# Tuning a minibinder against a Hint domain, swap by swap

The target is a Hedgehog/Intein (Hint) domain-containing protein from Rhodobacterales.

Target sequence: MTIPVSPAMLMGLRDLVQSPIDAKPALETQLIMANLPILTLEGALPAEHLYVGDRVITSIGALPLQAMMPVHLAHPLRVVHLEAYALGSDQTQPCDLFPSQLLKTRQGDMAFARDFIGQRRVRYRNLPQARLLALHFARDVQIFANGLILQAARSVDQAAA

Starting binder sequence: MKEFEEKFEELFEKAKNGEISAEEFAKELIELLKEFKEEAKKEGSEEGKFLYLKFLFFESFVKALLDEYRHGESDDKYLVMYIKSAFESFKQ

Predicted complex (target, then binder):
Amino acid sequence: MTIPVSPAMLMGLRDLVQSPIDAKPALETQLIMANLPILTLEGALPAEHLYVGDRVITSIGALPLQAMMPVHLAHPLRVVHLEAYALGSDQTQPCDLFPSQLLKTRQGDMAFARDFIGQRRVRYRNLPQARLLALHFARDVQIFANGLILQAARSVDQAAA
Amino acid sequence: MKEFEEKFEELFEKAKNGEISAEEFAKELIELLKEFKEEAKKEGSEEGKFLYLKFLFFESFVKALLDEYRHGESDDKYLVMYIKSAFESFKQ
């Protein structure tokens, strides 16, 4: 059995080739759907239920959330929809992701959520409105949600200090 | 903050009236946000740090919307309207 290469995967590869030194802009585009359950010391909580200071489990340990900037879009937003188990056995719930959200692949590489379009159980869908959040920490970290490893927004310590 | 809001509304009206394109609107707004972000950082106060983070967030959001637009993922009118909706959230 061979894994098909989708048009979106081919587009993602071309984007990477076109920008070989350009890793920083991707951090600026990391927006999280407000209903996505984020793993914290208190368990999995929807991102919109977090408060500054909450201890979120990250790639380098439990860190306090430094900043959270919400936005509400009253217009239809196209998102990447994952059916349950679309990206692995640990992703037990369906979810929606902002297309530029970076995810850690099983191979350990980072890929945009939109790069998975074309795989079974991964498709675009439109939401009539959306609540989005940027979650900032003192370090550039990855966070855990619904069995997925997500890149958090650019650290505030690097930008604010 | 009021100065930024006034300049935003000027740019938004130009985009709404068709005097500038949606992409030009987004690009000009990003440059405006960089200016206000850096001014907030120079103040060094707690208020300035808070404003810096707000401008940084809004800049990042506009960049994300522009990136989606460039990948052919949204209509021109949605780019301008999404930015306006984000601005209303930003003001709060």
């Amino acid at each position: 059995m061979t894994i098909p290469v989708s048009p979106a995967m081919l587009m993602g590869l071309r984007d990477l080739v076109q920008s070989p030194i350009d890793a920083k802009p991707a951090l600026e585009t990391q927006l999280i759907m407000a209903n996505l359950p984020i793993l914290t010391l208190e368990g999995a909580l929807p991102a919109e239920h977090l408060y500054v200071g909450d201890r979120v489990i990250t790639s380098i340990g439990a860190l306090p959330l430094q900043a959270m900037m919400p936005v509400h879009l009253a217009h239809p937003l196209r998102v990447v929809h994952l059916e349950a188990y679309a990206l692995g056995s640990d992703q037990t719930q369906p979810c929606d992701l902002f297309p530029s959200q970076l995810l850690k692949t099983r191979q350990g590489d980072m890929a945009f959520a939109r790069d998975f379009i074309g795989q079974r159980r991964v498709r675009y869908r439109n939401l009539p409105q959306a609540r989005l959040l940027a979650l900032h920490f003192a370090r550039d970290v990855q966070i855990f949600a619904n069995g997925l490893i997500l890149q958090a927004a650019r650290s505030v310590d690097q930008a604010a200090a | 903050m009021k100065e930024f809001e006034e300049k935003f509304e000027e740019l938004f009206e130009k985009a709404k009236n068709g005097e500038i394109s949606a992409e030009e609107f987004a690009k000009e707004l990003i440059e405006l946000l960089k200016e206000f972000k850096e001014e907030a950082k120079k103040e060094g106060s707690e208020e300035g740090k808070f404003l810096y983070l707000k401008f940084l967030f809004f800049e990042s959001f506009v960049k994300a919307l522009l990136d989606e637009y460039r990948h052919g993922e949204s209509d021109d009118k949605y780019l301008v309207m999404y930015i306006k909706s984000a601005f209303e959230s930003f003001k709060q």

Every structure and binding outcome that follows is a computer prediction, not a measurement.

## 1. Positions 41 and 56

Let's begin with arginine in place of the binder's Lys41, in helix 2, and glutamine in place of Leu56, in helix 3. Predicted binding is reduced. Neither this mutant nor the starting design settles into a reliable position on the target, so contacts cannot tell us why. The start remains our parent sequence, the best design so far.

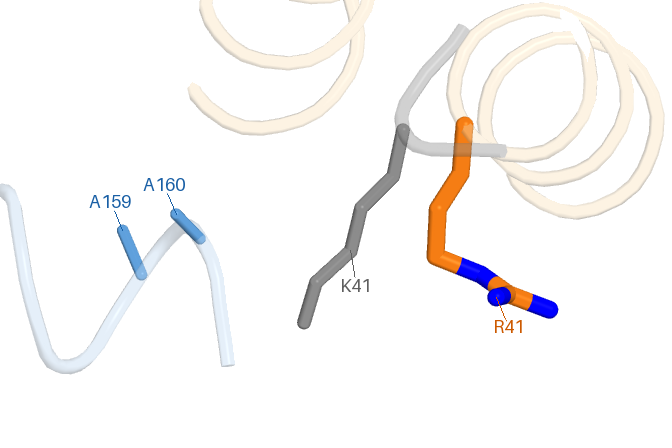
The binder's arginine in place of Lys41, with target Ala159 and Ala160; close-ups show old side chains in gray, new ones in orange and target residues in blue. Throughout, dashed lines are the polar contacts of just the one model drawn; the description keeps to bonds found in a majority of the models.

## 2. Position 52

Next comes tryptophan in place of Tyr52, in the binder's helix 3. Predicted binding is essentially unchanged. The larger ring leaves the placement just as uncertain, and we keep tyrosine.

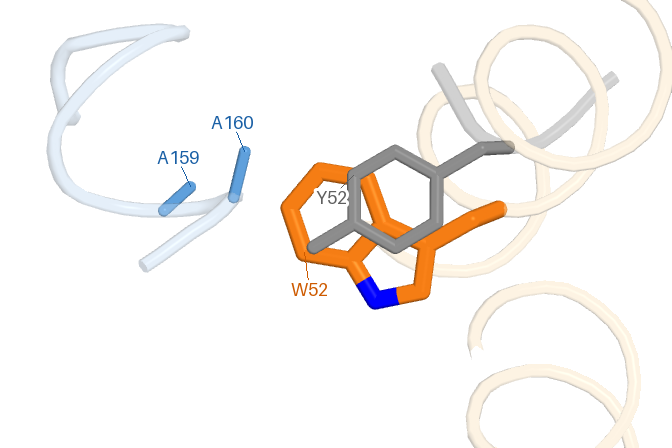
Tryptophan in place of binder Tyr52, with target Ala159 and Ala160.

## 3. Position 73

With glutamine in place of Glu73, in a binder loop, the prediction holds level. The swap removes a charge while preserving shape, but we still have no trustworthy interface to inspect. Glutamate stays.

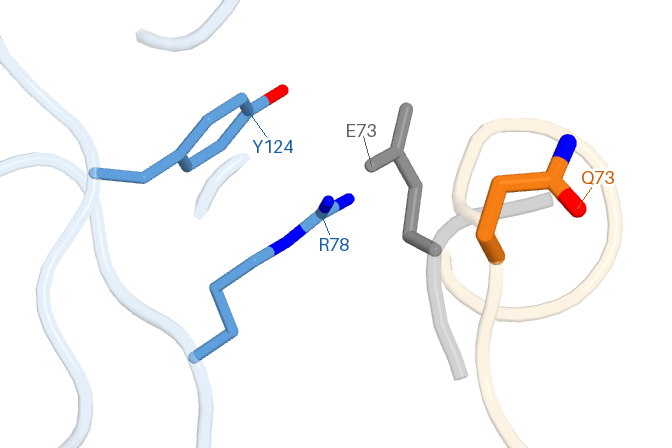
Glutamine in place of binder Glu73, with target Arg78 and Tyr124.

## 4. Positions 61, 64 and 81

Now we put tyrosine in place of Phe61 and glutamine in place of Ala64, both in helix 3, and tyrosine in place of Met81, in helix 4. This mutant is predicted to bind worse and is dropped. All three side chains become larger and more polar, but without a dependable pose we cannot assign blame.

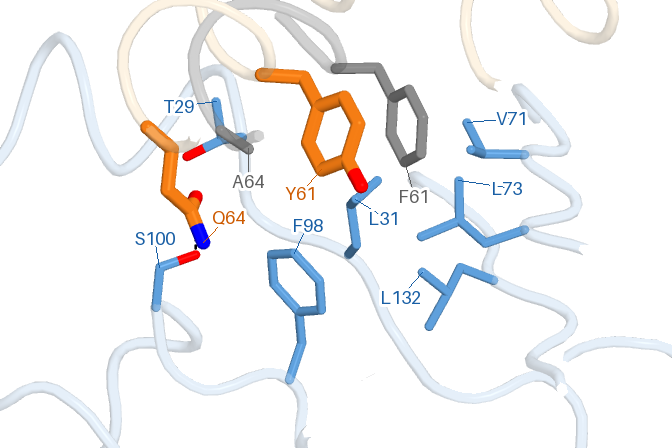
Tyrosine in place of binder Phe61 and glutamine in place of Ala64, with target residues including Leu31, Val71 and Phe98.

## 5. Positions 61 and 81

Take isoleucine in place of Phe61 and glutamate in place of Met81. Predicted affinity rises, and this becomes the parent sequence.

At last the binder has a credible pose. Its Ile61 rests against the target's Val71, and its Glu81 against the target's His75. A compact aliphatic side chain may fit beside valine better than a ring does, while glutamate offers histidine a polar partner. The swaps arrive together, so neither gets sole credit.

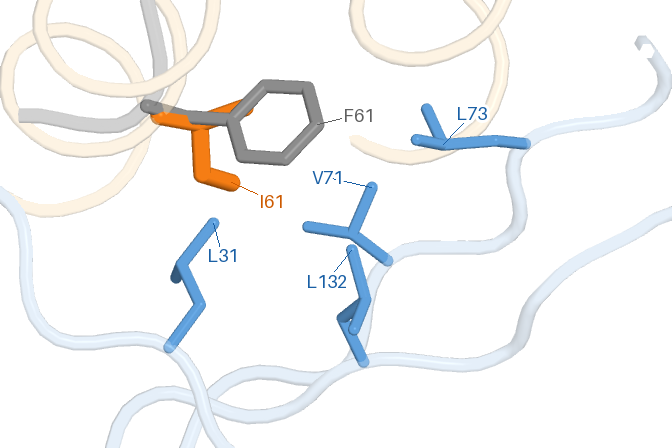
Isoleucine in place of binder Phe61, with target Leu31, Val71, Leu73 and Leu132.

## 6. Positions 53, 73 and 90

Here we have valine in place of Leu53, phenylalanine in place of Glu73 and isoleucine in place of Phe90. Predicted binding hardly moves, so the parent sequence stands.

The binder's Glu73 gives up a salt bridge to target Arg78 and a hydrogen bond to target Tyr124; phenylalanine instead lies against the target's Pro99, Arg114 and Tyr124. As the pose shifts, binder position 53 lets go of target Val156, and position 90 only grazes target Met69. The new ring's packing may offset these losses.

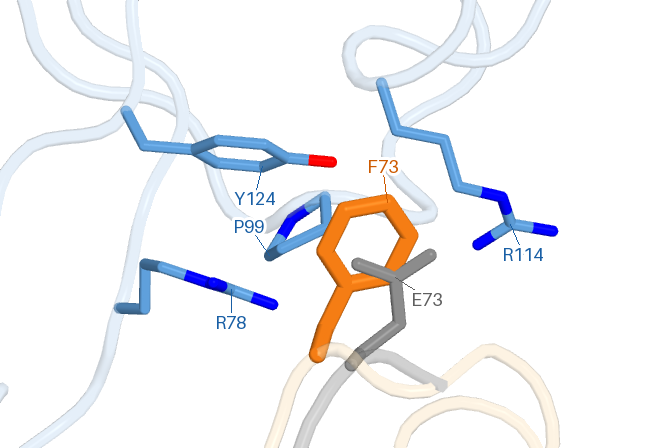
Phenylalanine in place of binder Glu73, with target Arg78, Pro99, Arg114 and Tyr124, the old binder overlaid on the new pose.

## 7. Positions 28 and 89

Lysine in place of the binder's Glu28, in helix 2, comes with alanine in place of Ser89, in helix 4. The pair comes out behind in the prediction and is discarded.

The pose becomes uncertain again. Yet Glu28 has no lasting target contact in the parent sequence, and Ser89 only brushes the target's Pro70, Val71 and His72. Such light contacts leave the result unexplained.

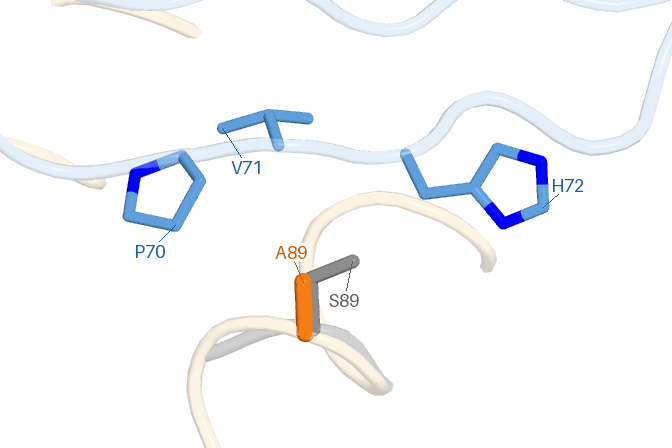
Alanine in place of binder Ser89, with target Pro70, Val71 and His72, the mutant overlaid on the earlier design's pose.

## 8. Position 78

What about leucine in place of Tyr78, in the binder's helix 4? Predicted binding is greatly improved, and we have a new parent sequence.

The tyrosine makes no consistent target contact, and the leucine merely skims target His75 and Pro76. But the binder shifts: its Phe50 and Leu53 reach target Leu10 and Leu13, respectively, and its Lys37 hydrogen-bonds to the backbone of target Pro25. The benefit is probably indirect, with the smaller side chain allowing the binder to seat differently.

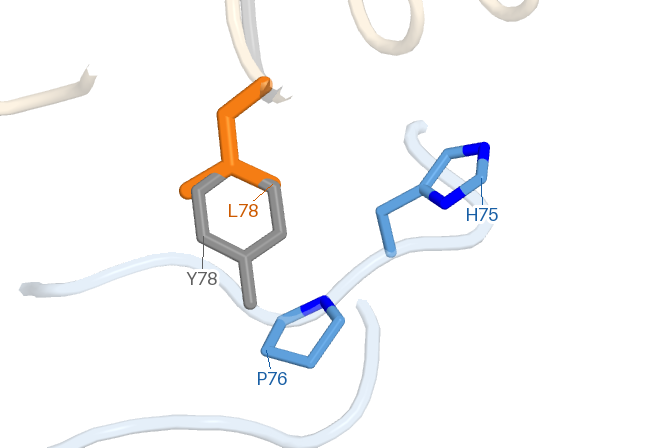
Leucine in place of binder Tyr78, with target His75 and Pro76, the old binder overlaid on the new pose.

## 9. Position 68

Serine in place of Glu68, in helix 3, is predicted to boost binding, and we carry it forward.

Look at what it gives up. The glutamate lies against target Phe98, Pro99 and Ser100, hydrogen-bonds to Ser100 and forms a salt bridge with Arg114. Serine keeps only Phe98. The pose moves, sacrificing contacts with target Val17, Pro25 and Ala26, while binder Phe57 gains target Met68, binder Leu65 gains Phe98 and binder Glu73 packs against Arg78. Perhaps holding a charge against this partly nonpolar patch costs more than its polar bonds repay.

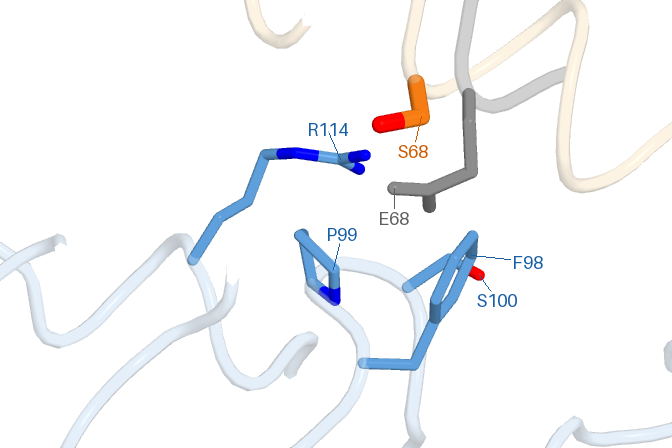
Serine in place of binder Glu68, with target Phe98, Pro99, Ser100 and Arg114.

## 10. Positions 41, 64 and 67

We try tyrosine in place of Lys41, leucine in place of Ala64 and lysine in place of Asp67. Predicted affinity falls, and the parent sequence stays.

The binder's Asp67 forms a salt bridge with target Arg114; lysine loses it and lies against target Phe112. Leucine at 64 touches the same target residues as alanine, Leu31 and Phe98. Tyrosine at 41 newly reaches target Ile21 and Asp22, but the shifted binder loses its Ile61 contact with target Val71. Charge reversal beside an arginine is a plausible culprit, as is crowding at 64.

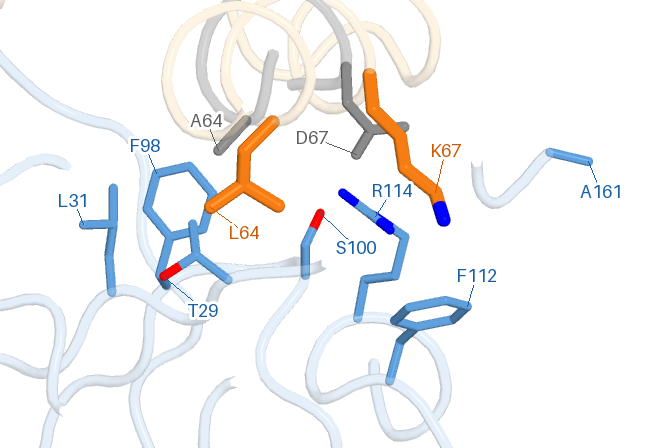
Leucine in place of binder Ala64 and lysine in place of Asp67, with target residues including Leu31, Phe98, Phe112 and Arg114.

## 11. Position 68

With methionine in place of Ser68, predicted binding is about the same, so serine stays.

The longer side chain reaches beyond target Phe98 to Leu77, Arg78 and Pro99. Meanwhile the pose shifts, and binder Ala64 and Leu65 lose target Leu31 and Phe98, respectively. Since long and short neutral residues do equally well, glutamate's drawback was more likely charge than size.

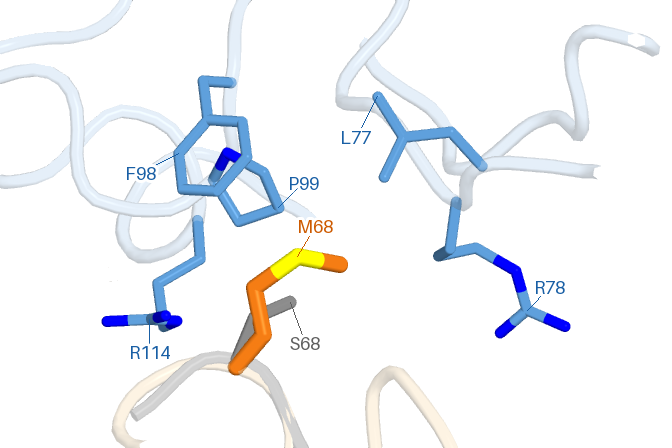
Methionine in place of binder Ser68, with target Leu77, Arg78, Phe98, Pro99 and Arg114.

## 12. Positions 78 and 82

In helix 4, we put phenylalanine in place of Leu78 and methionine in place of Tyr82. The mutant is predicted to bind far worse and is set aside.

The binder's Tyr82 spreads across target Leu73, His75, Pro76 and Leu77, and hydrogen-bonds to the Pro76 backbone. Methionine retains only Leu73 and His75. Phenylalanine at 78 touches His75 and Pro76 more fully than leucine does, but restores a ring where removing one helped. Either swap could be responsible.

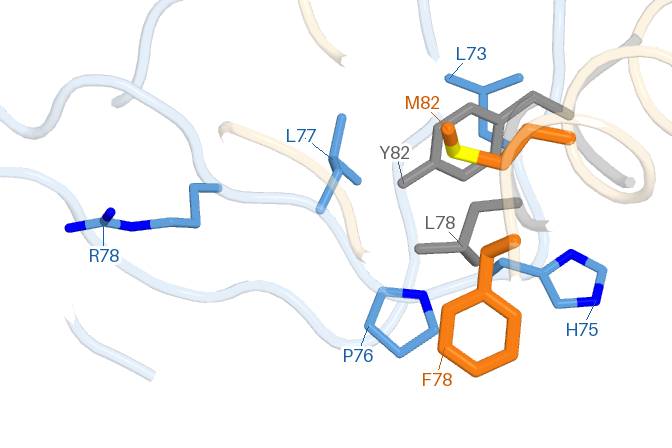
Methionine in place of binder Tyr82 and phenylalanine in place of Leu78, with target Leu73, His75, Pro76, Leu77 and Arg78.

## 13. Position 53

Tryptophan in place of Leu53, in helix 3, leaves predicted affinity about where it was. Leucine only just reaches target His136, whereas tryptophan lies against Leu16, His136 and Ser155. Extra contact evidently need not pay, and we keep leucine.

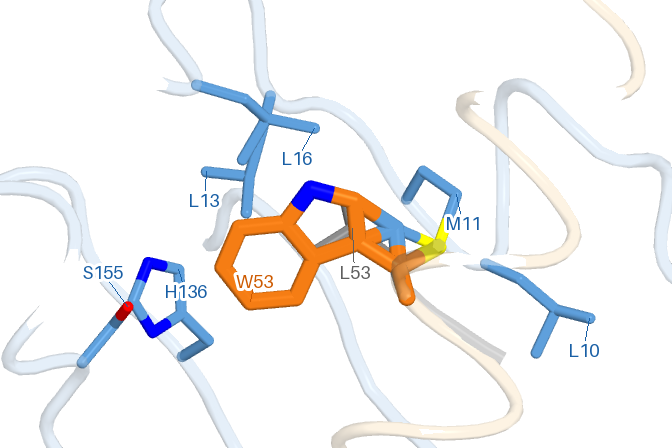
Tryptophan in place of binder Leu53, with target residues including Leu16, His136 and Ser155.

## 14. Position 90

For glutamine in place of Phe90, in helix 4, the prediction shows no real change. Both side chains touch target Met69. The pose adjusts, with binder Ser89 gaining target Val71 and binder Ile61 losing Met69. A ring seems optional here, though the parent sequence retains it.

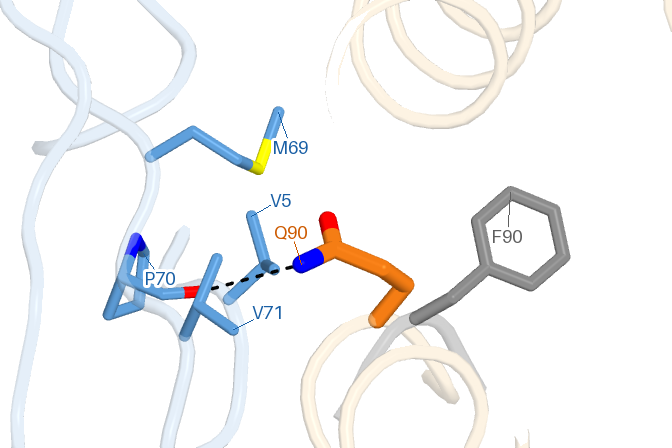
Glutamine in place of binder Phe90, with target Val5, Met69, Pro70 and Val71.

## 15. Positions 41, 60 and 68

This mutant has histidine in place of Lys41, lysine in place of Ser60 and methionine in place of Ser68. It comes out level in the prediction and is not kept.

Position 41 makes no stable target contact either way. The binder's Ser60 hydrogen-bonds to target Glu28; lysine bonds instead to the backbone of target Glu28 and Arg154. Methionine again extends its reach while binder Leu65 loses target Phe98. These look like even trades.

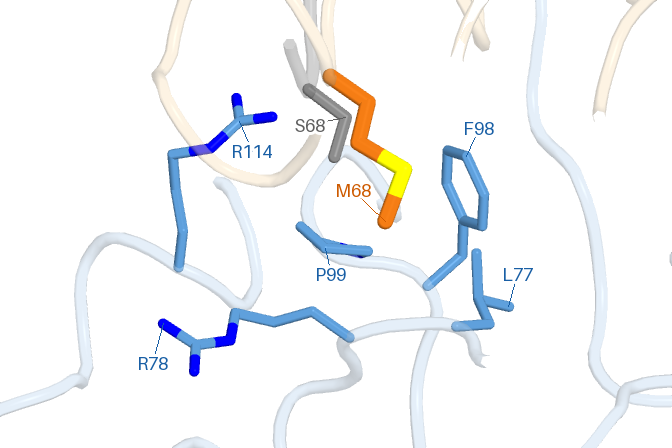
Methionine in place of binder Ser68, shown with target Leu77, Arg78, Phe98, Pro99 and Arg114.

## 16. Positions 59 and 60

Now consider glutamine in place of Glu59 and threonine in place of Ser60. Predicted binding is effectively unchanged, and the parent sequence stands.

Glutamine removes a negative charge close to the target's Glu28. Threonine keeps serine's contact with target Thr29 but loses the hydrogen bond to Glu28. The effects may cancel, or both may be small.

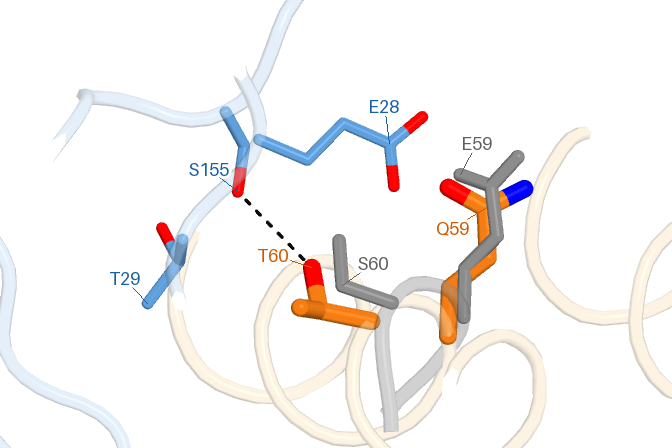
Threonine in place of binder Ser60 and glutamine in place of Glu59, with target Glu28, Thr29 and Ser155.

## 17. Positions 57, 60 and 61

Along helix 3, we put leucine in place of Phe57, isoleucine in place of Ser60 and valine in place of Ile61. The mutant comes out ahead in the prediction and becomes the parent sequence.

Leucine keeps phenylalanine's contacts with target Ala67, Met68, Met69 and Ala134, losing His136. Valine still meets target Met69 and Val71, and isoleucine trades target Glu28 and Thr29 for Ala153. Binder Leu53 and Phe58 also gain target Ala67 and Met69, respectively. Smaller side chains at 57 and 61 may let the helix nestle against the target's strands, though no swap is tested alone.

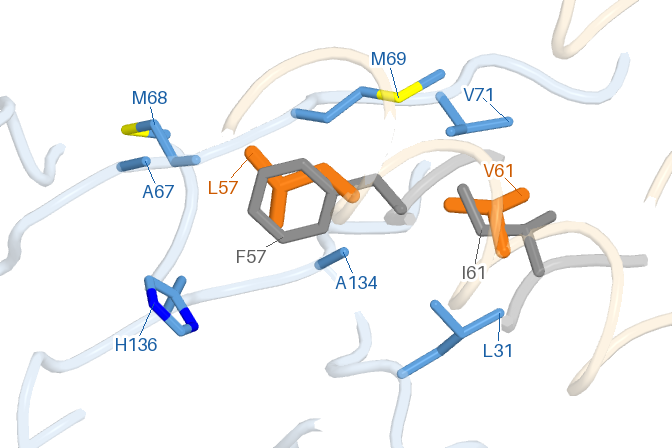
Leucine in place of binder Phe57 and valine in place of Ile61, with target residues including Ala67, Met68, Met69, Val71 and Ala134.

## 18. Positions 53, 60 and 86

We put aspartate in place of Leu53, tryptophan in place of Ile60 and methionine in place of Ala86. Together they are predicted to diminish binding, and we drop them.

Aspartate abandons leucine's contacts with target Gln66, Ala67 and His136. Tryptophan leaves target Ala153 for a broad patch including Glu28, His136 and Arg154, and methionine presses on target Val71, which alanine only grazes. Binder Leu57 gains His136 but loses target Ala67, Met68 and Ala134. The added bulk may pry the helix away, or the charge at 53 may be unwelcome.

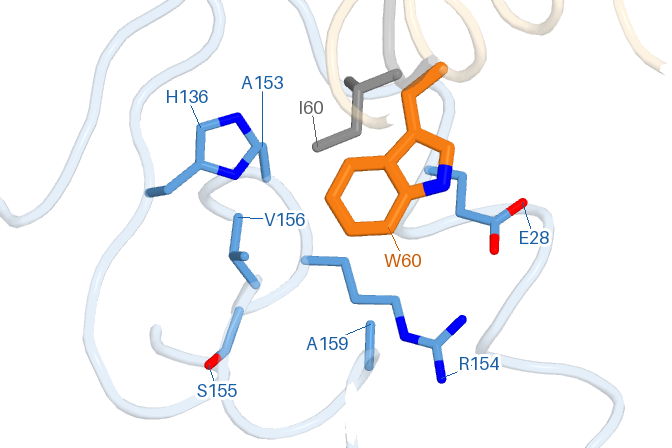
Tryptophan in place of binder Ile60, with target residues including Glu28, His136, Ala153 and Arg154.

## What this target wants

The best design is mutant 17, predicted to bind far better than the start, with a confidently modelled interface. It carries forward Leu57, Ile60, Val61, Ser68, Leu78 and Glu81.

Final binder sequence: MKEFEEKFEELFEKAKNGEISAEEFAKELIELLKEFKEEAKKEGSEEGKFLYLKFLLFEIVVKALLDSYRHGESDDKLLVEYIKSAFESFKQ

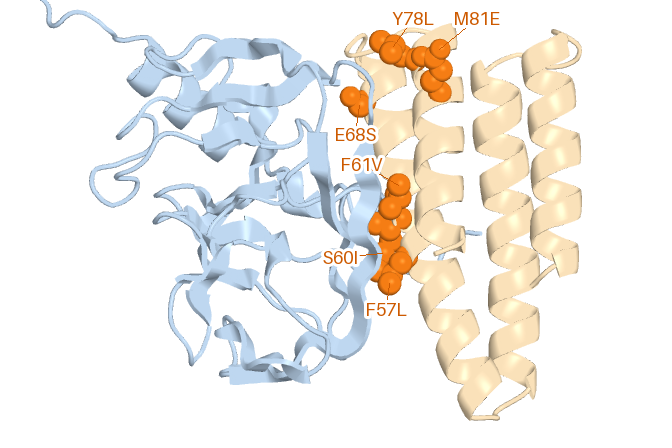
The final complex, with the target in pale blue, the binder in pale orange and side chains that differ from the start as orange spheres.

The predictions favor compact nonpolar side chains along the binder's helix 3. Leu53, Leu57 and Val61 cover the target strand from Gln66 to Val71, Ile60 meets target Ala153, and Ala64 and Leu65 meet target Phe98. Binder position 68 does best uncharged, whether serine or methionine.

Around this core, the modelled binder pairs Asp67 and Glu73 with target Arg114, and Lys63 with target Glu28, although Glu73 appears replaceable. In helix 4, the predictions favor leucine over tyrosine at 78, along with Glu81 beside target His75 and Tyr82 across the target's Leu73 to Leu77.

Avoid glutamate at binder position 68. Be wary, too, of rings at 61 or 78, tryptophan at 60, bulk at 64, aspartate at 53, lysine at 67 and losing Tyr82, remembering that much of this evidence comes from combined swaps. On this target, the predictions reward how well the helices seat more than how much each side chain touches.